Side-chain variants of a nanobody against a Cyanophyceae DUF2294 domain-containing protein

Target, a DUF2294 domain-containing protein from Cyanophyceae: MTEESPTRGQAERMLAQRIQALYKEQLGQRPERITCQFFDEKLAIVLEKIVTPVEQLLLETDRQALAQQLRLEIDEAIQHQLVALIQEIAGVSVKSALIKTELTHDYSGLIVLLSNVPYVRDPLTIPKVKKEKVSDRDNDE

Starting binder, a 115-residue nanobody (VHH): QLQLVESGGGLVQAGGSMRLSCAASRNDGILFWGWHRQAPGKQRELVAKIVYKLTTYADSVKGRFTISRDNTKNTVYLQMNSLKVEDTAVYYCAAFTVADARTYWGQGTQVTVSS

Modelled complex:
């Protein structure tokens, strides 16, 4: 029983780590928390604390329209690299990705449609394998 | 007033390369830069944008053109490789500033690609 692909949870954590690195490299500031969850042929991502210092300044000086315009440019451009990371980790192509950022509450969300179910394992769906409620043992090495 | 000055245009043969530069007269909080072009009889179109390190390109130039910036010189560049006759246009640099909430445009530089 070779572990050729990651479990769903491993893929989700790997993606979150890679997204952290992407934001740090491209914007100089990484999100405080990234949550990724695959379900069926879809993926949801939430990024918390993504507002850049320039955007924060614009919001604080009552220039919300400018902050929104800057965020639109950032989100449009970074979406390409996010899609590339998602395809790499999920092992399937992306059909469509939606990104929306809410500056006031300082978070972004993505809803992603995949071409197929991601190429990951789900330990709870492995047939003929007895489920053990052992919190400290699994093949998550 | 922010002034943008393009340079580097001219005549080049198809398949050749050319680098455009655009320098801003001062650092007025430029949020992002762009290159646009306008061919005769056509609408001005986006060629490339850069915000922070993130870049975006028109499909027609992907893989051939590269936008970059040097913040210490307040300058944006457009490296154009594998040029085609259809790249012939006046190229305009654009900068969007927080100070005025507006886009500033350069005067344009002619790029002519001969077959």
């Amino acid at each position: 029983m070779t572990e050729e692909s990651p479990t769903r949870g491993q893929a989700e954590r790997m993606l979150a780590q890679r997204i952290q690195a992407l934001y740090k490299e491209q914007l100089g500031q990484r999100p405080e928390r990234i949550t990724c969850q695959f379900f069926d042929e879809k993926l949801a991502i939430v990024l918390e604390k993504i507002v850049t210092p320039v955007e924060q300044l614009l919001l604080e000086t009552d220039r919300q329209a400018l902050a929104q315009q800057l965020r639109l440019e950032i989100d449009e451009a970074i979406q390409h690299q996010l899609v590339a990371l998602i395809q790499e980790i999920a092992g399937v192509s992306v059909k469509s990705a939606l990104i929306k950022t809410e500056l006031t509450h300082d978070y972004s969300g993505l809803i992603v449609l995949l071409s197929n179910v991601p190429y990951v394992r789900d330990p709870l769906t492995i047939p003929k394998v007895k489920k053990e409620k052992v919190s400290d043992r699994d093949n998550d090495e | 007033q922010l002034q943008l000055v393009e340079s580097g245009g001219g005549l080049v043969q198809a398949g050749g390369s050319m680098r455009l530069s655009c320098a801003a007269s001062r650092n007025d909080g430029i949020l992002f830069w762009g290159w646009h072009r306008q061919a005769p009889g056509k609408q001005r179109e986006l060629v490339a944008k850069i915000v922070y390190k993130l870049t975006t390109y028109a499909d027609s130039v992907k893989g051939r053109f590269t936008i970059s910036r040097d913040n210490t010189k307040n300058t944006v560049y457009l490296q154009m490789n594998s040029l085609k006759v259809e790249d012939t246009a006046v190229y305009y640099c654009a900068a969007f500033t927080v100070a005025d909430a507006r886009t500033y445009w350069g005067q344009g530089t002619q790029v002519t690609v001969s077959s």

The site was largely helical. CDR2 of the binder lay against target Leu27, Ile74, Ala77 and Ile78, with binder Lys49 forming salt bridges to target Glu73 and Glu76. CDR1 met target Leu70 and Glu73, while CDR3 reached target Leu58, Arg63, Leu66 and Gln69.

All structures and binding effects described here were computed predictions, not experimental findings. Residues are numbered sequentially along each chain, without an antibody scheme. Each candidate was made by mutating the incumbent, the best binder up to that point.

Predicted binding by the Leu54Asn variant trailed far behind that of the incumbent. In CDR2, Leu54 had rested against target Gln26, Ile74, Ala77 and Ile78, whereas the variant could not be placed reliably. A polar amide probably suited this mostly hydrophobic patch poorly.

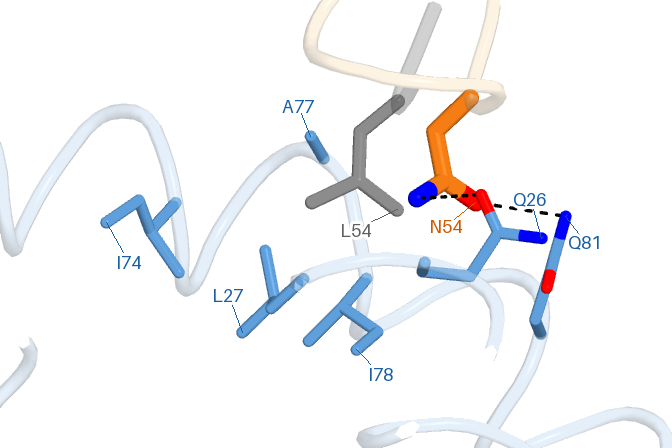
Leu54Asn, with the old side chain in gray, the new one in orange and target residues, including Gln26, Ile74, Ala77 and Ile78, in blue. Only one of the repeated predictions is pictured each time, with dashes for its possible hydrogen bonds; only those that persist from model to model count as bonds in the text.

Against the target, the candidate combining Lys53Gly and Val98Glu was predicted to perform worse than the incumbent. In CDR2, glycine gave up a salt bridge to target Glu25 and made a backbone hydrogen bond with target Gln26. In CDR3, glutamate touched target Leu58 and Leu66 but lacked valine's backbone hydrogen bond to target Arg63, and binder Ala101 lost its packing against Leu66. Either mutation could have been responsible.

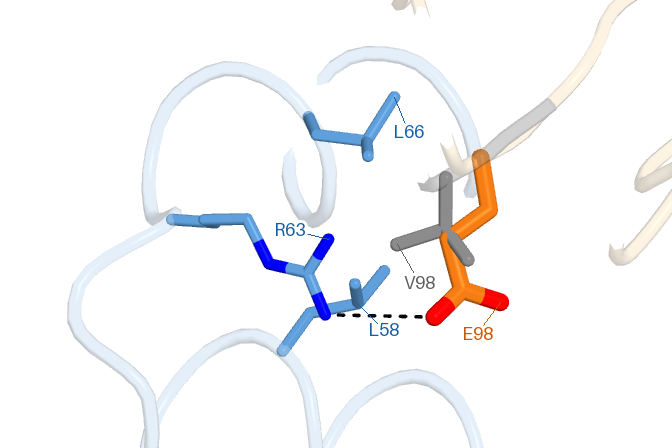
Val98Glu beside target Leu58, Arg63 and Leu66.

Modelled binding after Val51Phe was far worse than that of the incumbent. Val51 of CDR2 had sat against target Glu73 and Ile74, and no dependable complex emerged with phenylalanine. The space may have been too tight for an aromatic ring.

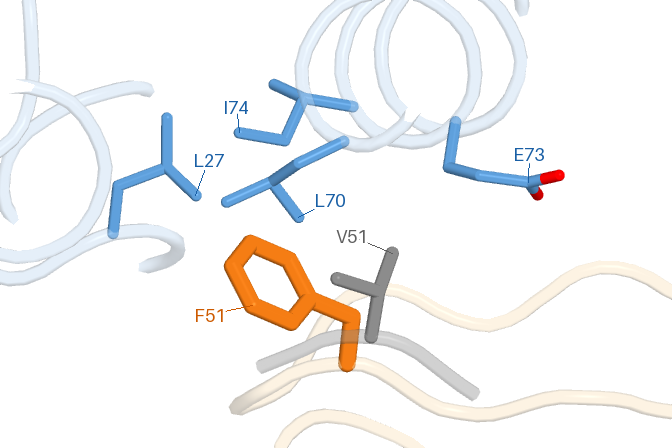
Val51Phe with target Leu27, Leu70, Glu73 and Ile74.

With Tyr52Arg, predicted affinity was greatly lowered relative to the incumbent. The CDR2 tyrosine had packed against target Leu27 and Ile74, and the variant had no convincing binding mode. A flexible, charged side chain was presumably a poor substitute for a ring on these nonpolar residues.

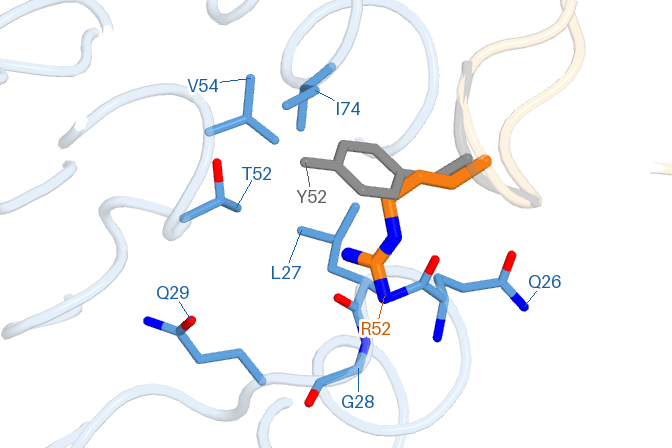
Tyr52Arg laid onto the earlier design's pose, near target Leu27, Thr52, Val54 and Ile74.

Computed binding by the Phe32Gly variant fell far short of the incumbent's. The mutation removed the CDR1 ring that had lain against target Glu73, leaving the binder's placement uncertain. Lost packing and a more flexible backbone were both plausible causes.

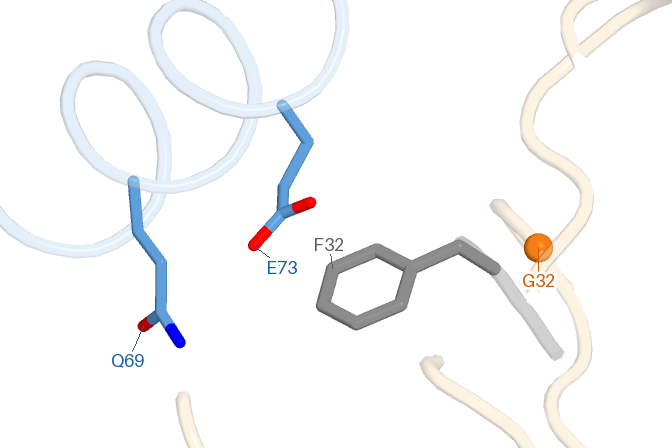
Phe32Gly beside target Gln69 and Glu73.

The candidate carrying Tyr52Phe and Leu54Ile performed far worse than the incumbent in the predictions. These CDR2 positions had together covered target Gln26, Leu27, Ile74, Ala77 and Ile78, and no reliable arrangement replaced that one. Both changes were conservative, which suggested a need for the tyrosine hydroxyl, the leucine's exact shape, or both.

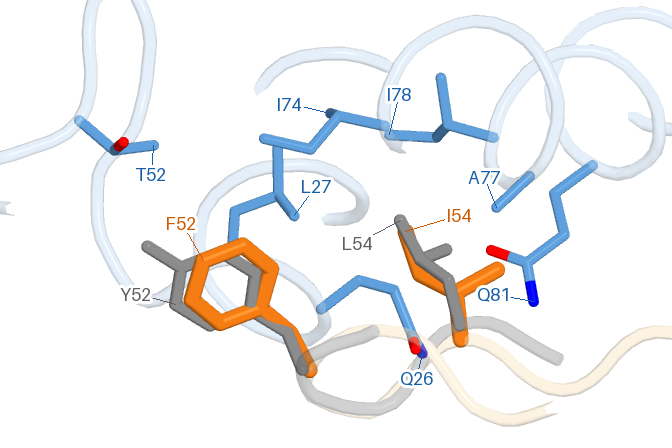
Tyr52Phe and Leu54Ile among target Gln26, Leu27, Thr52, Ile74 and Ile78.

Predicted binding after Val98Asp was on par with that of the incumbent, which was retained. Aspartate lost valine's packing against target Leu58 but kept the hydrogen bond to target Arg63. That bond came from the binder's backbone, perhaps explaining why so different a side chain was tolerated.

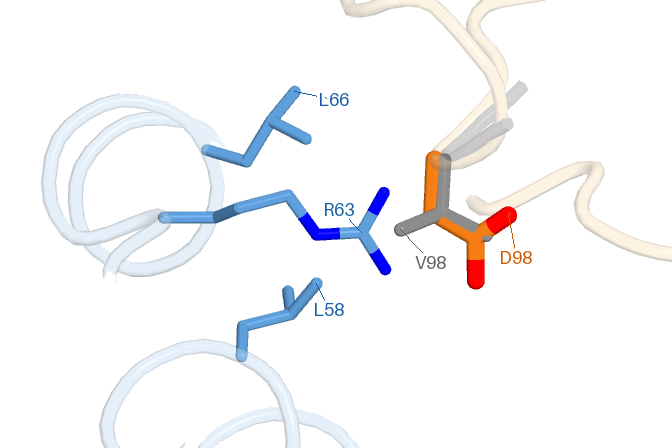
Val98Asp with target Leu58, Arg63 and Leu66.

With Phe32Tyr, computed affinity was raised relative to the incumbent. The ring stayed against target Glu73, and a new hydrogen bond reached target Gln69. The hydroxyl apparently added a polar interaction without sacrificing packing, and this candidate became the incumbent.

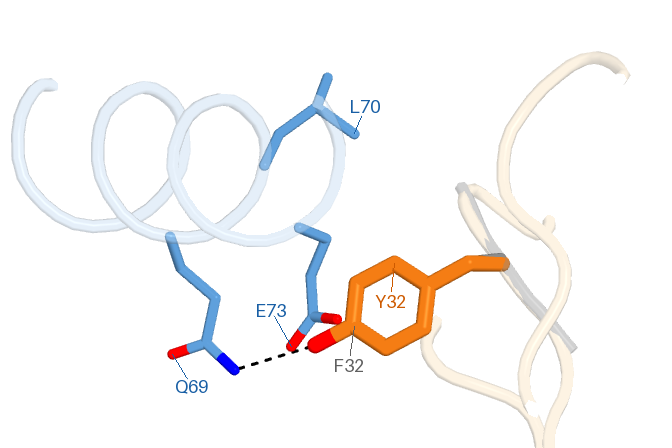
Phe32Tyr beside target Gln69, Leu70 and Glu73.

Modelled binding by the Thr55Phe variant lagged far behind that of the incumbent. Thr55 of CDR2 had only grazed target Ala77, so its contacts did not explain why the variant lacked a trustworthy complex. The bulky ring may have disturbed the loop itself.

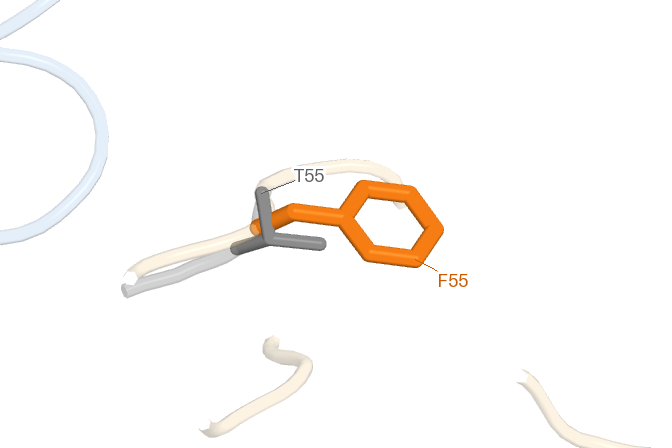
Thr55Phe, with no target residue close enough to be drawn.

Against the target, the Leu54Ser variant was expected to perform far worse than the incumbent. Leucine had been nestled among target Gln26, Leu27, Ile74, Ala77 and Ile78, and with serine the binding mode was unresolved. As with asparagine, a polar side chain seemed unable to replace that hydrophobic packing.

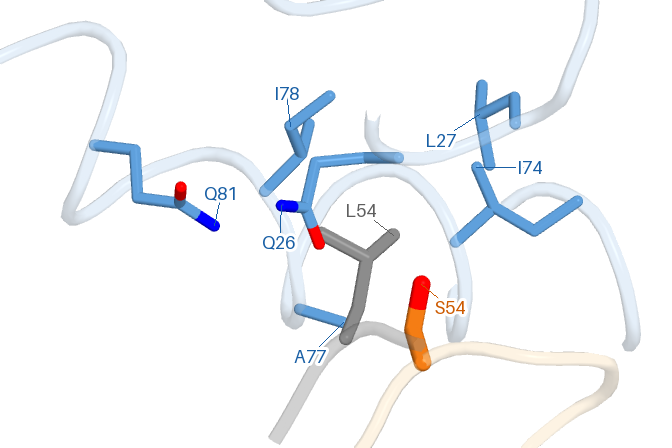
Leu54Ser among target Gln26, Leu27, Ile74, Ala77 and Ile78.

Computed binding after Tyr52Phe together with Lys53Gly was far worse than that of the incumbent. Binder Tyr52 had hydrogen-bonded to target Thr52 besides touching target Leu27 and Ile74, while binder Lys53 had paired with target Glu25. The variant could not be positioned with confidence. Since both candidates containing Tyr52Phe fared badly, the missing hydroxyl was a reasonable suspect, although that mutation was never tested alone.

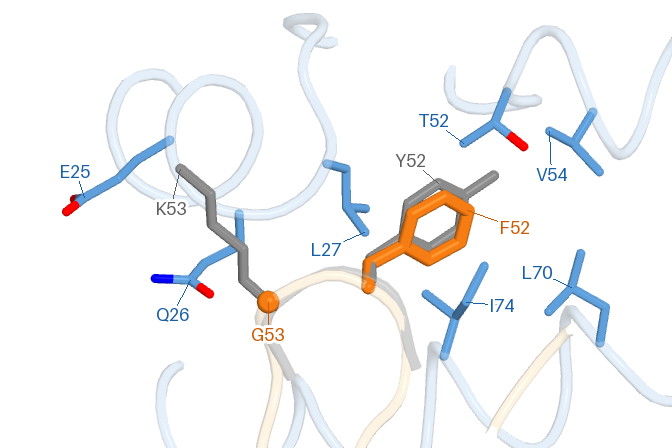
Tyr52Phe and Lys53Gly with target Glu25, Gln26, Leu27, Thr52 and Ile74.

With Leu31Met, predicted affinity was lowered relative to the incumbent. The CDR1 leucine had only brushed target Val54, whereas methionine packed against target Leu70. However, the hydrogen bond from binder Tyr52 to target Thr52 disappeared, a loss that may have outweighed the local gain.

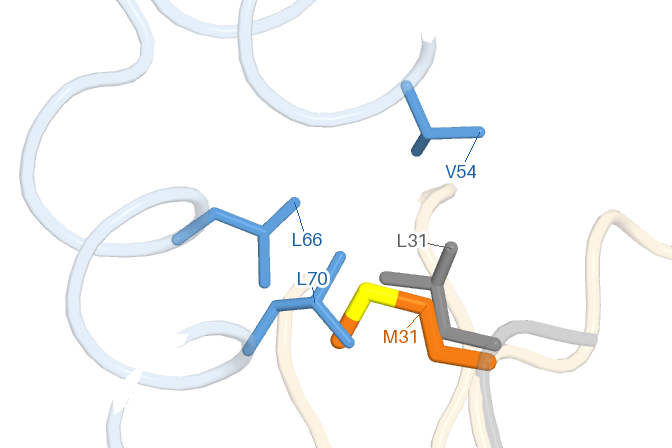
Leu31Met beside target Val54, Leu66 and Leu70.

Predicted binding by the Phe96Ala variant trailed the incumbent's by a wide margin. Phe96 of CDR3 had leaned on target Leu66, and the alanine variant yielded no credible complex. A methyl group was probably too small to maintain that contact or to support the loop.

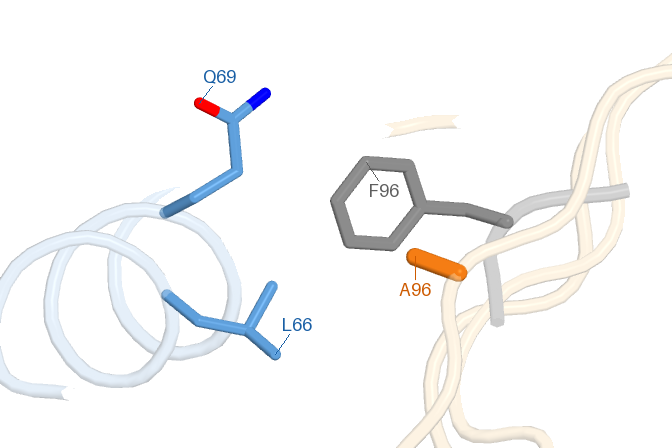
Phe96Ala with target Leu66 and Gln69.

Against the target, the Val98Met variant was predicted to perform better than the incumbent. Valine had contacted target Leu66, whereas methionine reached target Leu57 and Leu58 and preserved the backbone hydrogen bond to target Arg63. Its longer, flexible, nonpolar side chain appeared to suit this leucine-rich surface. Met98 was carried forward alongside Tyr32.

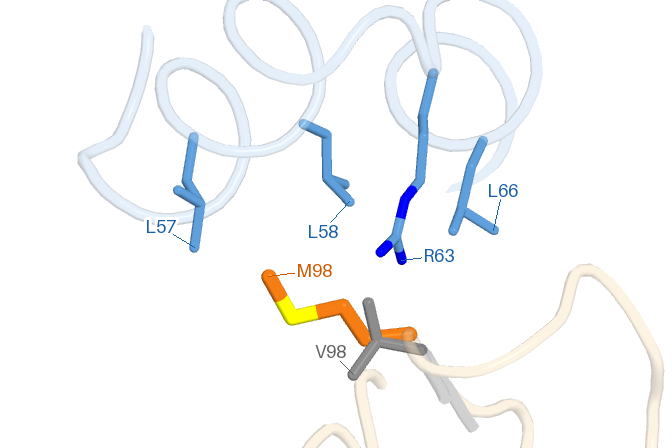
Val98Met among target Leu57, Leu58, Arg63 and Leu66.

Modelled binding after Phe96Leu was worse than that of the incumbent. Leucine retained the contacts with target Leu66 and Gln69, and binder Tyr32 gained a hydrogen bond to target Glu73, but binder Met98 no longer packed against target Leu58. The cost may therefore have arisen from a shift elsewhere in CDR3.

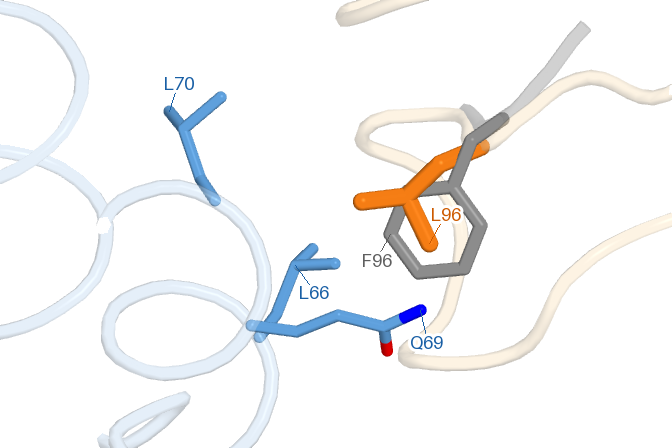
Phe96Leu beside target Leu66, Gln69 and Leu70.

With Tyr32Lys, expected affinity was sharply lowered relative to the incumbent. Lysine stayed against target Glu73 and formed a salt bridge with it, but the hydrogen bond to target Gln69 vanished, as did the packing of binder Val51 against target Ile74. A complementary charge seemingly could not make up for the aromatic ring.

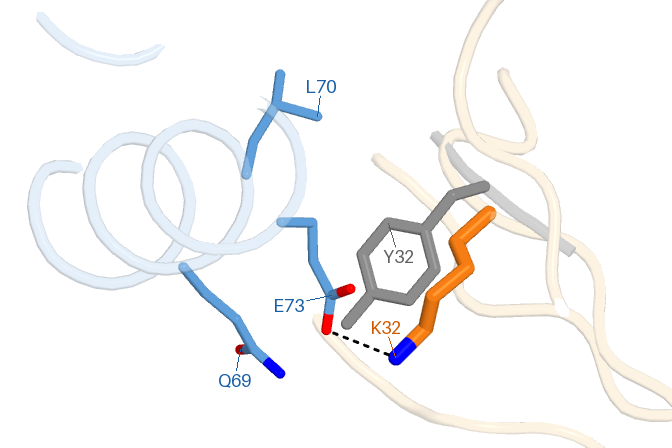
Tyr32Lys with target Gln69, Leu70 and Glu73.

Computed binding by the candidate combining Tyr32Phe and Phe96Val surpassed that of the incumbent. Binder Phe32 gave up the hydrogen bond to target Gln69 but packed across target Gln69, Leu70 and Glu73. Binder Val96 only skimmed target Leu66 and Gln69, where phenylalanine had packed. Tyrosine had been preferred at position 32 while Phe96 was present, and other smaller residues at 96 had fared worse with Tyr32, so the positions may have been coupled. Neither mutation could be credited alone, and both were carried forward.

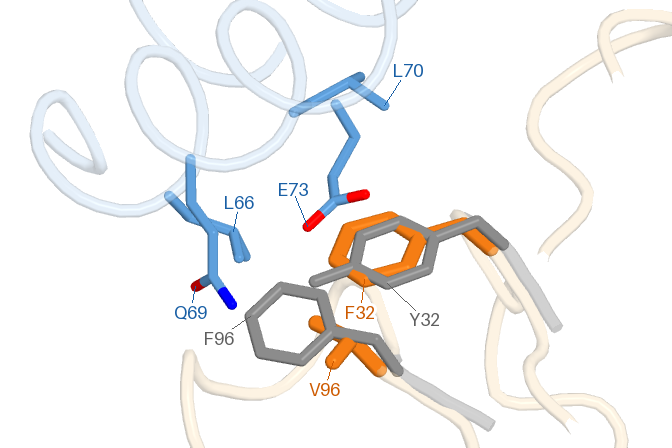
Tyr32Phe and Phe96Val beside target Leu66, Gln69, Leu70 and Glu73.

The Ala101Gly variant performed on par with the incumbent in the predictions and was not adopted. Both alanine and glycine made only marginal contact with target Leu66 and Gln69, suggesting that this CDR3 methyl group contributed little. Binder Met98 gained a contact with target Val54, without evident benefit.

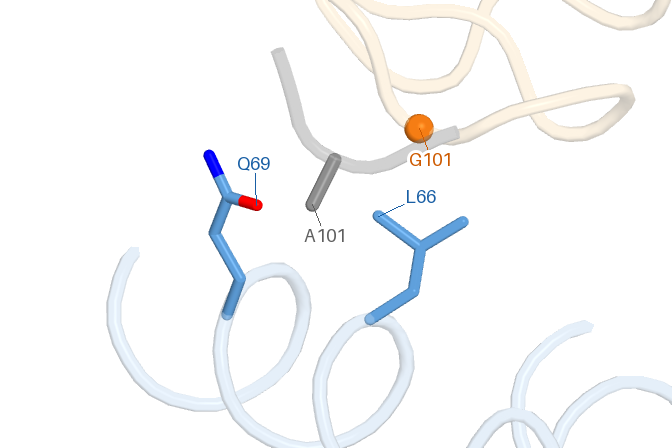
Ala101Gly with target Leu66 and Gln69.

The best design overall differed from the start by Phe96Val and Val98Met, position 32 having returned to phenylalanine. Its predicted binding was far better than that of the start, and its interface was modelled with confidence.

Final sequence: QLQLVESGGGLVQAGGSMRLSCAASRNDGILFWGWHRQAPGKQRELVAKIVYKLTTYADSVKGRFTISRDNTKNTVYLQMNSLKVEDTAVYYCAAVTMADARTYWGQGTQVTVSS

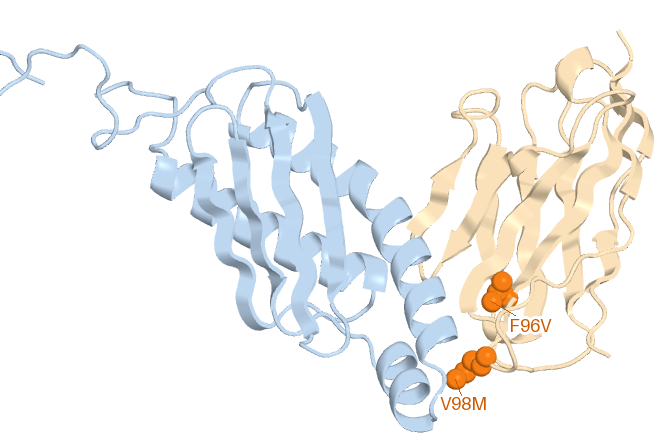
The whole final complex, with the target in pale blue, the binder in pale orange and the side chains introduced by Phe96Val and Val98Met as orange spheres.

Taken together, the predictions favored a closely fitted CDR2 on the hydrophobic patch around target Leu27, Ile74 and Ile78. In the binder, this meant a compact valine at 51, leucine at 54, and a tyrosine at 52 able to hydrogen-bond with target Thr52. Binder Lys49 supplied salt bridges to target Glu73 and Glu76 but was never varied, and binder Lys53 was never changed alone. Binder position 32 favored an aromatic ring against target Glu73, with Phe32 and Val96 the best pairing examined. Position 98 favored a long nonpolar side chain near target Leu57, with its backbone bonded to target Arg63.

The predictions argued against polar residues at binder position 54, arginine at 52, bulky rings at 51 or 55, methionine at 31, and loss of the ring at 32. Alanine and leucine at 96 were also disfavored, at least alongside Tyr32.